The target is a DUF4180 domain-containing protein from Actinomycetes, possibly a single domain of it. The binder is an antibody Fv, with residues numbered sequentially along each chain.

Target sequence: MADVLEERAGVPVLVCDPAGPPVATTEQALDLIGGAAWGGAQVVALPAERLDPSFFALGTRFAGDVMQKFVNYRLRLVVVGDISAHLAASGALRALVAESNRHEHIWFVPDLAALDARLAA

Starting design: VH: EVQLLESGGGLVQPGGSLRLSCAASGISDISDYTMYWVRQAPGKGLEWIGSILGGGSSSTYYADSAKGRFTISRDNSKNTLYLQMNSLRAEDTAVYYCARTGDGRGPFMALWGQGTLVTVSS VL: DIQMTQSPSSLSASVGDRVTITCQASESVLSFLLAWYQQKPGKAPKLLIYRASTLQSGVPSRFSGSGSGTDFTLTISSLQPEDFATYYCQQLSSRSIGTATFGGGTKVEIK

Predicted starting complex, target first:
Amino acid sequence: MADVLEERAGVPVLVCDPAGPPVATTEQALDLIGGAAWGGAQVVALPAERLDPSFFALGTRFAGDVMQKFVNYRLRLVVVGDISAHLAASGALRALVAESNRHEHIWFVPDLAALDARLAA
Amino acid sequence: EVQLLESGGGLVQPGGSLRLSCAASGISDISDYTMYWVRQAPGKGLEWIGSILGGGSSSTYYADSAKGRFTISRDNSKNTLYLQMNSLRAEDTAVYYCARTGDGRGPFMALWGQGTLVTVSS
Amino acid sequence: DIQMTQSPSSLSASVGDRVTITCQASESVLSFLLAWYQQKPGKAPKLLIYRASTLQSGVPSRFSGSGSGTDFTLTISSLQPEDFATYYCQQLSSRSIGTATFGGGTKVEIK
Repeated sequence: MADVLEERAGVPVLVCDPAGPPVATTEQALDLIGGAAWGGAQVVALPAERLDPSFFALGTRFAGDVMQKFVNYRLRLVVVGDISAHLAASGALRALVAESNRHEHIWFVPDLAALDARLAA
Repeated sequence: EVQLLESGGGLVQPGGSLRLSCAASGISDISDYTMYWVRQAPGKGLEWIGSILGGGSSSTYYADSAKGRFTISRDNSKNTLYLQMNSLRAEDTAVYYCARTGDGRGPFMALWGQGTLVTVSS
Repeated sequence: DIQMTQSPSSLSASVGDRVTITCQASESVLSFLLAWYQQKPGKAPKLLIYRASTLQSGVPSRFSGSGSGTDFTLTISSLQPEDFATYYCQQLSSRSIGTATFGGGTKVEIK
């Protein structure tokens, strides 16, 4: 199983396989960044189920560390999938997701169709 | 200006080993760039041998012809890419180039060294 | 496992001719992962065209690239004496990140 480079709505995207290795460290996030940069992708579409639960626990600082790496390499991170259980458990996460979705660096979307619609806008 | 210079080529017997080096000069950190080894046997076309990804990644990839015998590594403190070649065969005789991606994003081999000749012969 | 077949393997043409070189992939490849290189005898290859159709800096406008899917074309609109070289297409794999395949090359000789 492998992450795949695709062109979605005219944008080069690294579409990460839900069955791929977990992303629990910034080094594992850098492996995705390396593949995206190699392929000339502008966006990494990462299924939420690949992210270690610590990403959604904001006190761990893992989300901030990962987001900073994507900013440093000028890539957009898009977390794809249902995170409603995490949102229900954390008001801070709800605020982060709402704020992130108003900007261009990090998006949270329910599925790839929603990503496509947003890239086309 | 950035330059790549390969070294370490020479004559070796079948079954032997060589380590090729690719020194980058005139620049910043090579770890930001994907780097490649590409070879060309005499009178033949270009063959991609392997890659080491940039962007802080340590991931390496190899052509089937190289898997299990060749290893790519990078010493960022020396701005040098390496190709360790083991169990060499006559068909490994080629000019070996290193190459690097450009300053923009993308996988294209925008910068090339001049090559180093490896001859595998009894 | 994508194979790239270039045709012709060689050609002879006169200065001023329009020259077309083709590259066919064994399965569909993304245009933004396709490149063309020029190699003159005794020299390292030089990137000519990337993302199927974008000219690398310093490359004359007589070179152009086109195509999508499995079929890609390099065109030299008016062949010049300095264009005597071998040309290679290259795809970079969308499914096997980090991997690349060159075509077999096309040698262009001036009549």

The site combines a helical stretch from L30 to G39, strand residues including V4, L5 and L14, and a patch formed by Y73, R74 and L75. At the start, both antibody chains surround target W38, and the light chain also lies along target L5.

The structures here are computed, and the effect of each change is read from a model's assessment of the interface, not from experiment. Each round alters the template, meaning the best design so far, and is compared with it.

## Round 1: heavy-chain S59I

With heavy-chain S59I, the design scores far below the template. The serine, in CDR-H2, only grazes target D31, and the variant has no reliable pose. A bulky nonpolar group may sit poorly beside a carboxylate that a hydroxyl can accommodate.

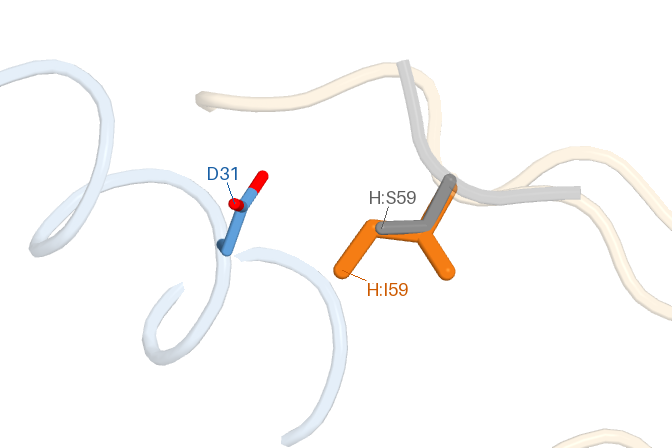
Heavy-chain S59I laid onto the earlier pose near target D31, with the old side chain gray, the new one orange and the target blue. These views use one predicted model apiece and draw its polar contacts as dashes; some don't hold up in repeat predictions, and the text doesn't count them.

## Round 2: heavy-chain Y36F and L53S

Together, heavy-chain Y36F and L53S are predicted to bind far worse. In the template, Y36 of CDR-H1 hydrogen-bonds to target W38, and L53 of CDR-H2 packs against it. Phenylalanine lacks the hydroxyl and serine offers little nonpolar surface, so either could explain why the model cannot place this variant confidently.

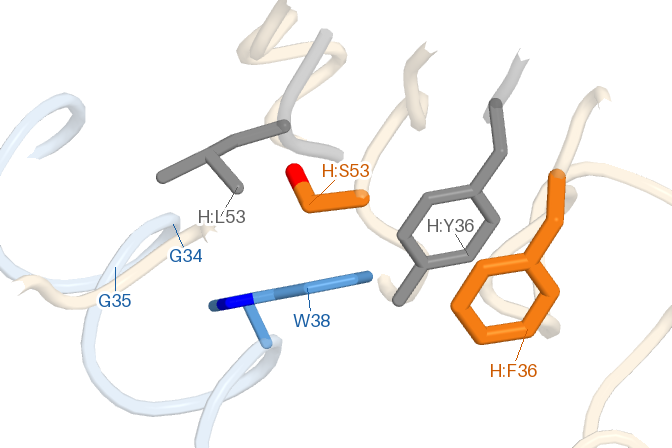
Heavy-chain Y36F and L53S with target G34, G35 and W38.

## Round 3: light-chain R95L

Light-chain R95L lowers predicted affinity. This CDR-L3 arginine brushes target A2, D3 and V4, while leucine packs on V4. Elsewhere, heavy-chain P107 loses target G39 and light-chain L33 loses target L5. These losses, or removing a positive charge near D3, may outweigh the new packing.

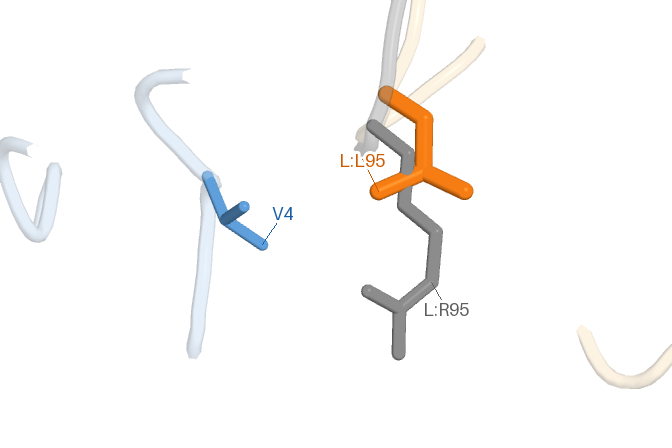
Light-chain R95L beside target V4.

## Round 4: heavy-chain S58G

Heavy-chain S58G scores level with the template and is not kept. The CDR-H2 serine makes only glancing contact with target D31, and glycine has no steady partner. Although light-chain L33 loses its packing on target L5, this serine appears dispensable.

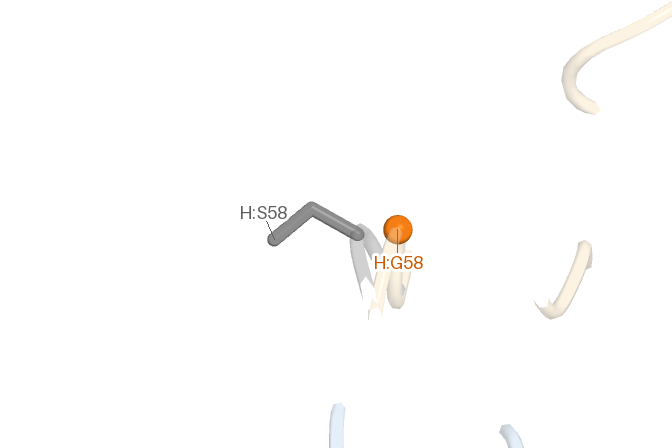
Heavy-chain S58G, with no target residue close enough to draw.

## Round 5: heavy-chain R105P

By the model, heavy-chain R105P is about as likely to bind as the template, which stays. The CDR-H3 arginine hydrogen-bonds to the backbone of target R74, whereas proline just skims target A37 and G40. That bond evidently contributes little here, or something compensates for its loss.

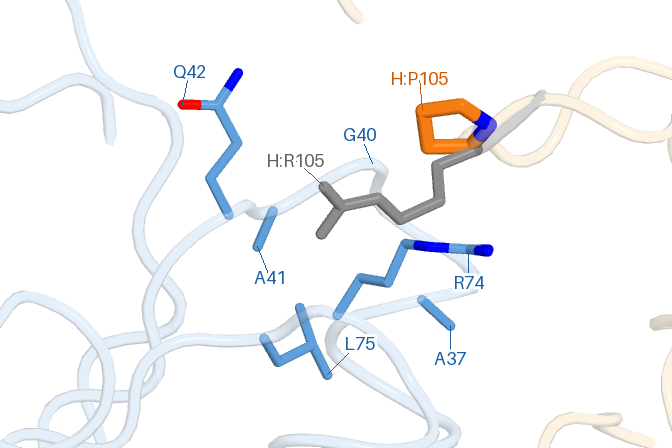
Heavy-chain R105P among target A37, G40, R74 and L75.

## Round 6: heavy-chain G55M

Heavy-chain G55M is predicted to bind better and becomes the template. Glycine at this CDR-H2 position lies near target L30, I33 and Y73 but hardly touches them. Methionine packs against target A37 and Y73, suggesting that its flexible, nonpolar side chain covers hydrophobic surface that glycine leaves unused.

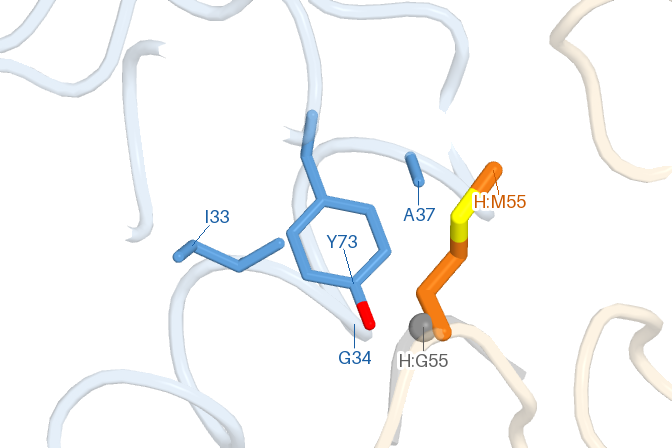
Heavy-chain G55M with target I33, G34, A37 and Y73.

## Round 7: heavy-chain T34S

Predicted affinity is essentially unchanged by heavy-chain T34S, so threonine remains. This CDR-H1 residue packs on target W38, and serine, a methyl group shorter, scarcely reaches it. The extra packing seems to add little.

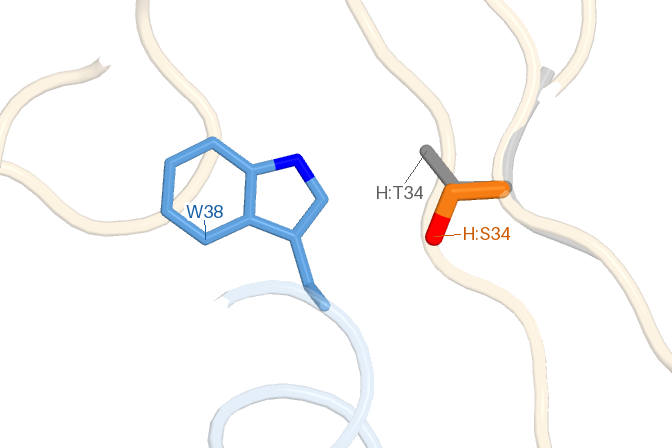
Heavy-chain T34S beside target W38.

## Round 8: heavy-chain Y36K

Heavy-chain Y36K makes the design far less likely to bind, by the model. It removes the tyrosine that hydrogen-bonds to target W38, and no dependable pose emerges. Lysine probably cannot replace a hydroxyl held in place by a rigid ring, and its charge would be costly to bury. This fits round 2, which also removes that hydroxyl.

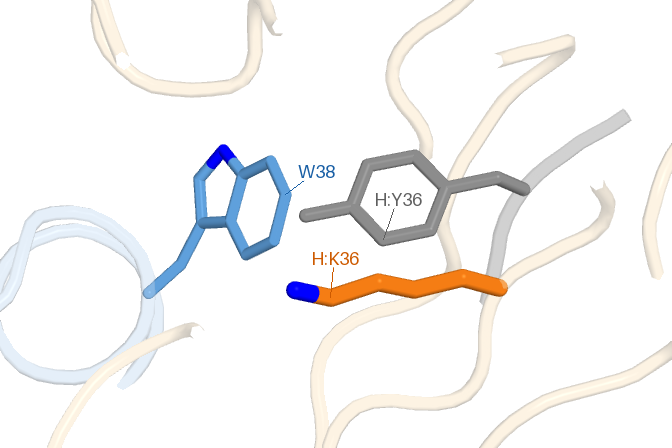
Heavy-chain Y36K beside target W38.

## Round 9: light-chain I97M

The light-chain I97M variant scores below the template. Isoleucine, in CDR-L3, packs on target L5, G35 and W38; methionine keeps G35 and W38 but trades L5 for L14. Across the interface, heavy-chain R105 loses its packing on target L75 and its bond to the Y73 backbone, and heavy-chain G106 loses its backbone bond to target A37. The branched shape of isoleucine may seat the whole Fv better.

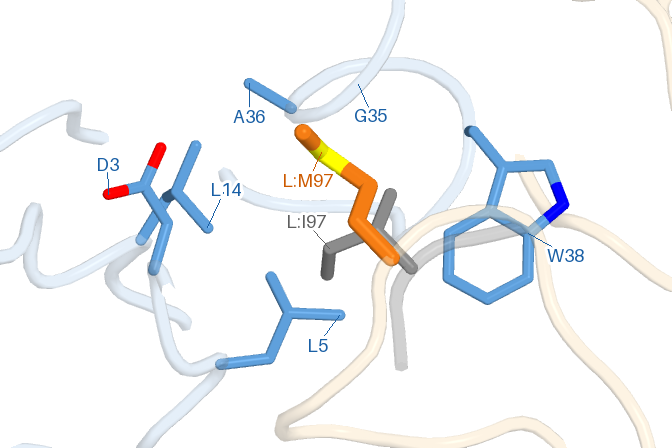
Light-chain I97M with target L5, L14, G35 and W38.

## Round 10: light-chain G98Q

Light-chain G98Q is predicted to bind far worse. The CDR-L3 glycine lies at the edge of target W38, and with glutamine the model finds no convincing pose. There may be no room for a side chain, or the loop may need backbone angles that glycine adopts most easily.

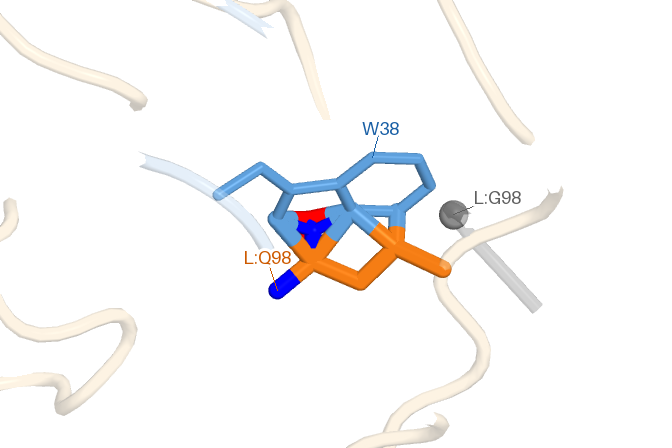
Light-chain G98Q near target W38.

## Round 11: light-chain S93G

With light-chain S93G, predicted affinity is lower. Both residues only brush target L5 and W38, but neighbouring light-chain S94 loses its backbone hydrogen bond to L5, and light-chain R95 slips off target V4. Heavy-chain G106 also loses its bond to target A37, though light-chain L30 gains packing on L5. Glycine may loosen CDR-L3 where it pairs with the target strand.

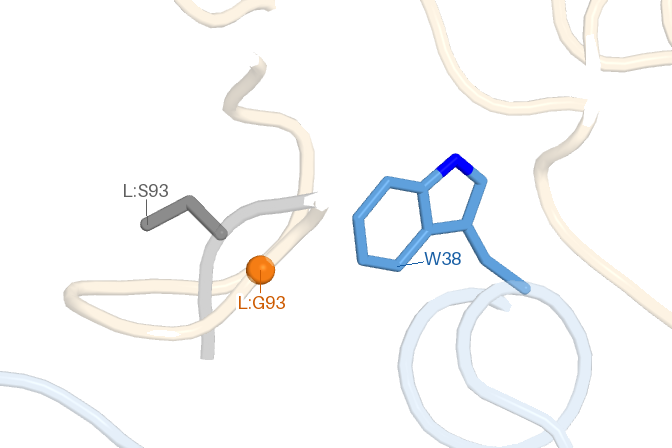
Light-chain S93G near target W38.

## Round 12: heavy-chain R105Y and light-chain S96R

Heavy-chain R105Y with light-chain S96R scores above the template, and both changes are carried forward. By now, heavy-chain R105 packs on target A37 and L75 and hydrogen-bonds to the Y73 and R74 backbones. Tyrosine gives up the R74 bond, keeps the rest and adds packing on Y73, as suits an aromatic ring on a nonpolar patch. Light-chain position 96, in CDR-L3, has no steady target contact before or after. The tyrosine offers the more visible explanation, but neither change is tested alone.

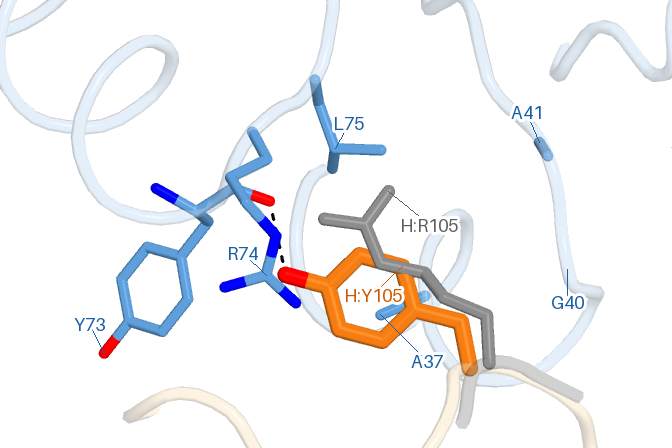
Heavy-chain R105Y with target A37, Y73, R74 and L75.

## Round 13: heavy-chain P107Q

Heavy-chain P107Q is predicted to bind far better, giving a new template. The CDR-H3 proline packs on target W38, yet glutamine has no lasting target contact. The gains lie elsewhere: heavy-chain Y36 now packs on W38, and heavy-chain L53 and M55 on target G34, while light-chain I97 loses target G35. Removing the rigid proline may let the heavy chain settle against the helix, although the contacts alone do not account for so large an effect.

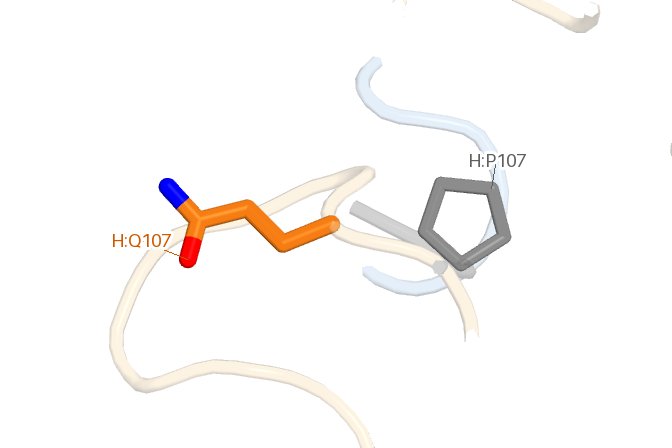
Heavy-chain P107Q, with the old binder laid onto the new pose and no target residue close enough to draw.

## Round 14: heavy-chain L53Y

By the model, heavy-chain L53Y is less likely to bind. Leucine packs on target G34 and W38, and tyrosine adds G35. Heavy-chain S51 also gains target W38, heavy-chain Y105 a bond to the target R74 backbone, and light-chain I97 target V4. However, heavy-chain Y36 loses its hydrogen bond to W38, and Y105 its packing on target A37 and Y73. The larger ring seems to displace contacts worth more than those it brings.

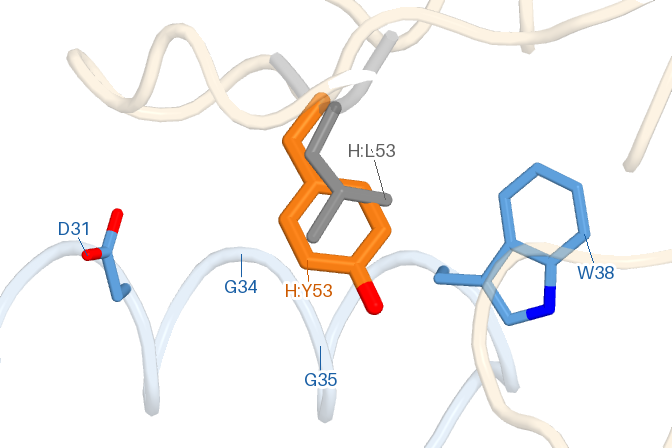
Heavy-chain L53Y with target D31, G34, G35 and W38.

## Round 15: light-chain S93E

Light-chain S93E scores about the same as the template and is not adopted. Glutamate retains only the faint contact with target W38, while light-chain I97 gains packing on target V4. Read with round 11, this suggests that the position supports the loop's shape, which either serine or glutamate does better than glycine.

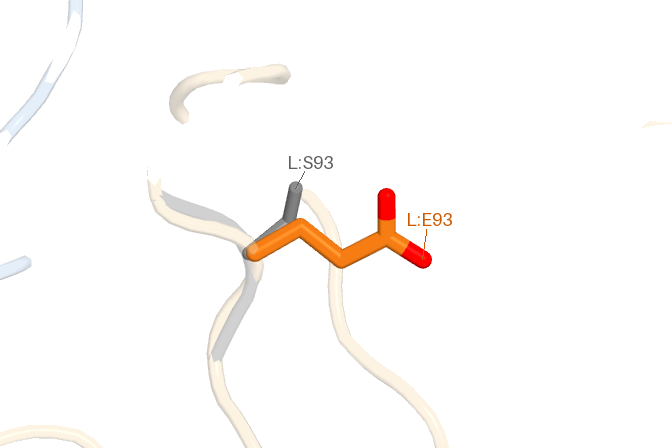
Light-chain S93E, with no target residue close enough to draw.

## Round 16: heavy-chain T34Y and G54N

Combining heavy-chain T34Y and G54N gives much lower predicted affinity and no trustworthy pose. In the template, T34 lightly touches target W38, and G54, in CDR-H2, lightly touches target G34. Both replacements are larger and could crowd the helix, but their effects cannot be separated.

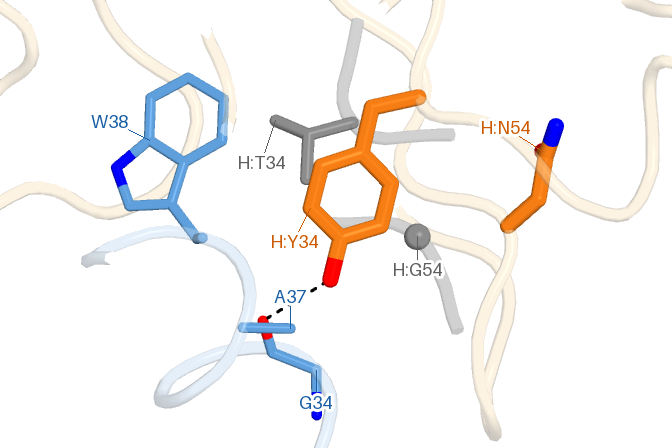
Heavy-chain T34Y and G54N with target G34, A37 and W38.

## The resulting design

The best design is the template from round 13, carrying heavy-chain G55M, R105Y and P107Q and light-chain S96R. It is predicted to bind far better than the starting design, with a confidently modelled interface.

Final sequence: VH: EVQLLESGGGLVQPGGSLRLSCAASGISDISDYTMYWVRQAPGKGLEWIGSILGMGSSSTYYADSAKGRFTISRDNSKNTLYLQMNSLRAEDTAVYYCARTGDGYGQFMALWGQGTLVTVSS VL: DIQMTQSPSSLSASVGDRVTITCQASESVLSFLLAWYQQKPGKAPKLLIYRASTLQSGVPSRFSGSGSGTDFTLTISSLQPEDFATYYCQQLSSRRIGTATFGGGTKVEIK

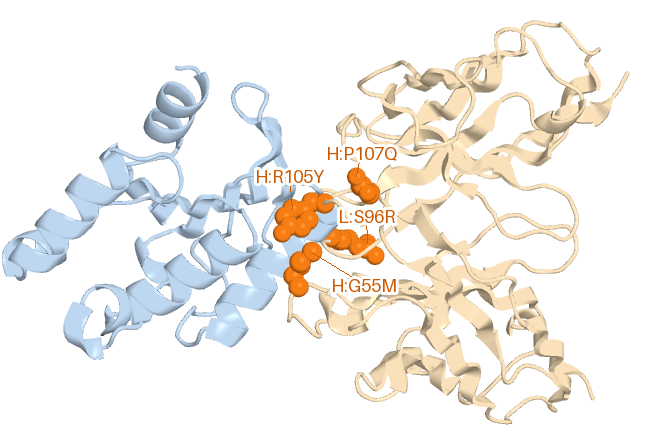
The final complex, with the target pale blue, the binder pale orange and side chains that differ from the start as orange spheres.

## What this target wants

The predictions favor a close fit around target W38: a hydrogen-bonding tyrosine at heavy-chain 36, with aliphatic packing from heavy-chain L53 and light-chain L92 and I97. The adjoining nonpolar patch suits methionine at heavy-chain 55, against target I33, G34, A37 and Y73. It probably also suits tyrosine at heavy-chain 105, against target A37, Y73 and L75. At heavy-chain 107, glutamine is favored over proline, apparently for indirect reasons.

Polar contacts complete the modelled interface. Heavy-chain S57 and S59 hydrogen-bond to target D31, while backbone bonds join heavy-chain G106 to target A37 and light-chain S94 to target L5. Light-chain L30, F32, L33 and R95 cover the target's strand residues.

The predictions argue against a bulky hydrophobe at heavy-chain 59, losing the tyrosine at heavy-chain 36, a large ring at heavy-chain 53, and enlarging heavy-chain 34 and 54 together. In the light chain, they favor keeping R95, I97 and G98 and avoiding glycine at 93. A new contact appears to help only when the surrounding fit survives.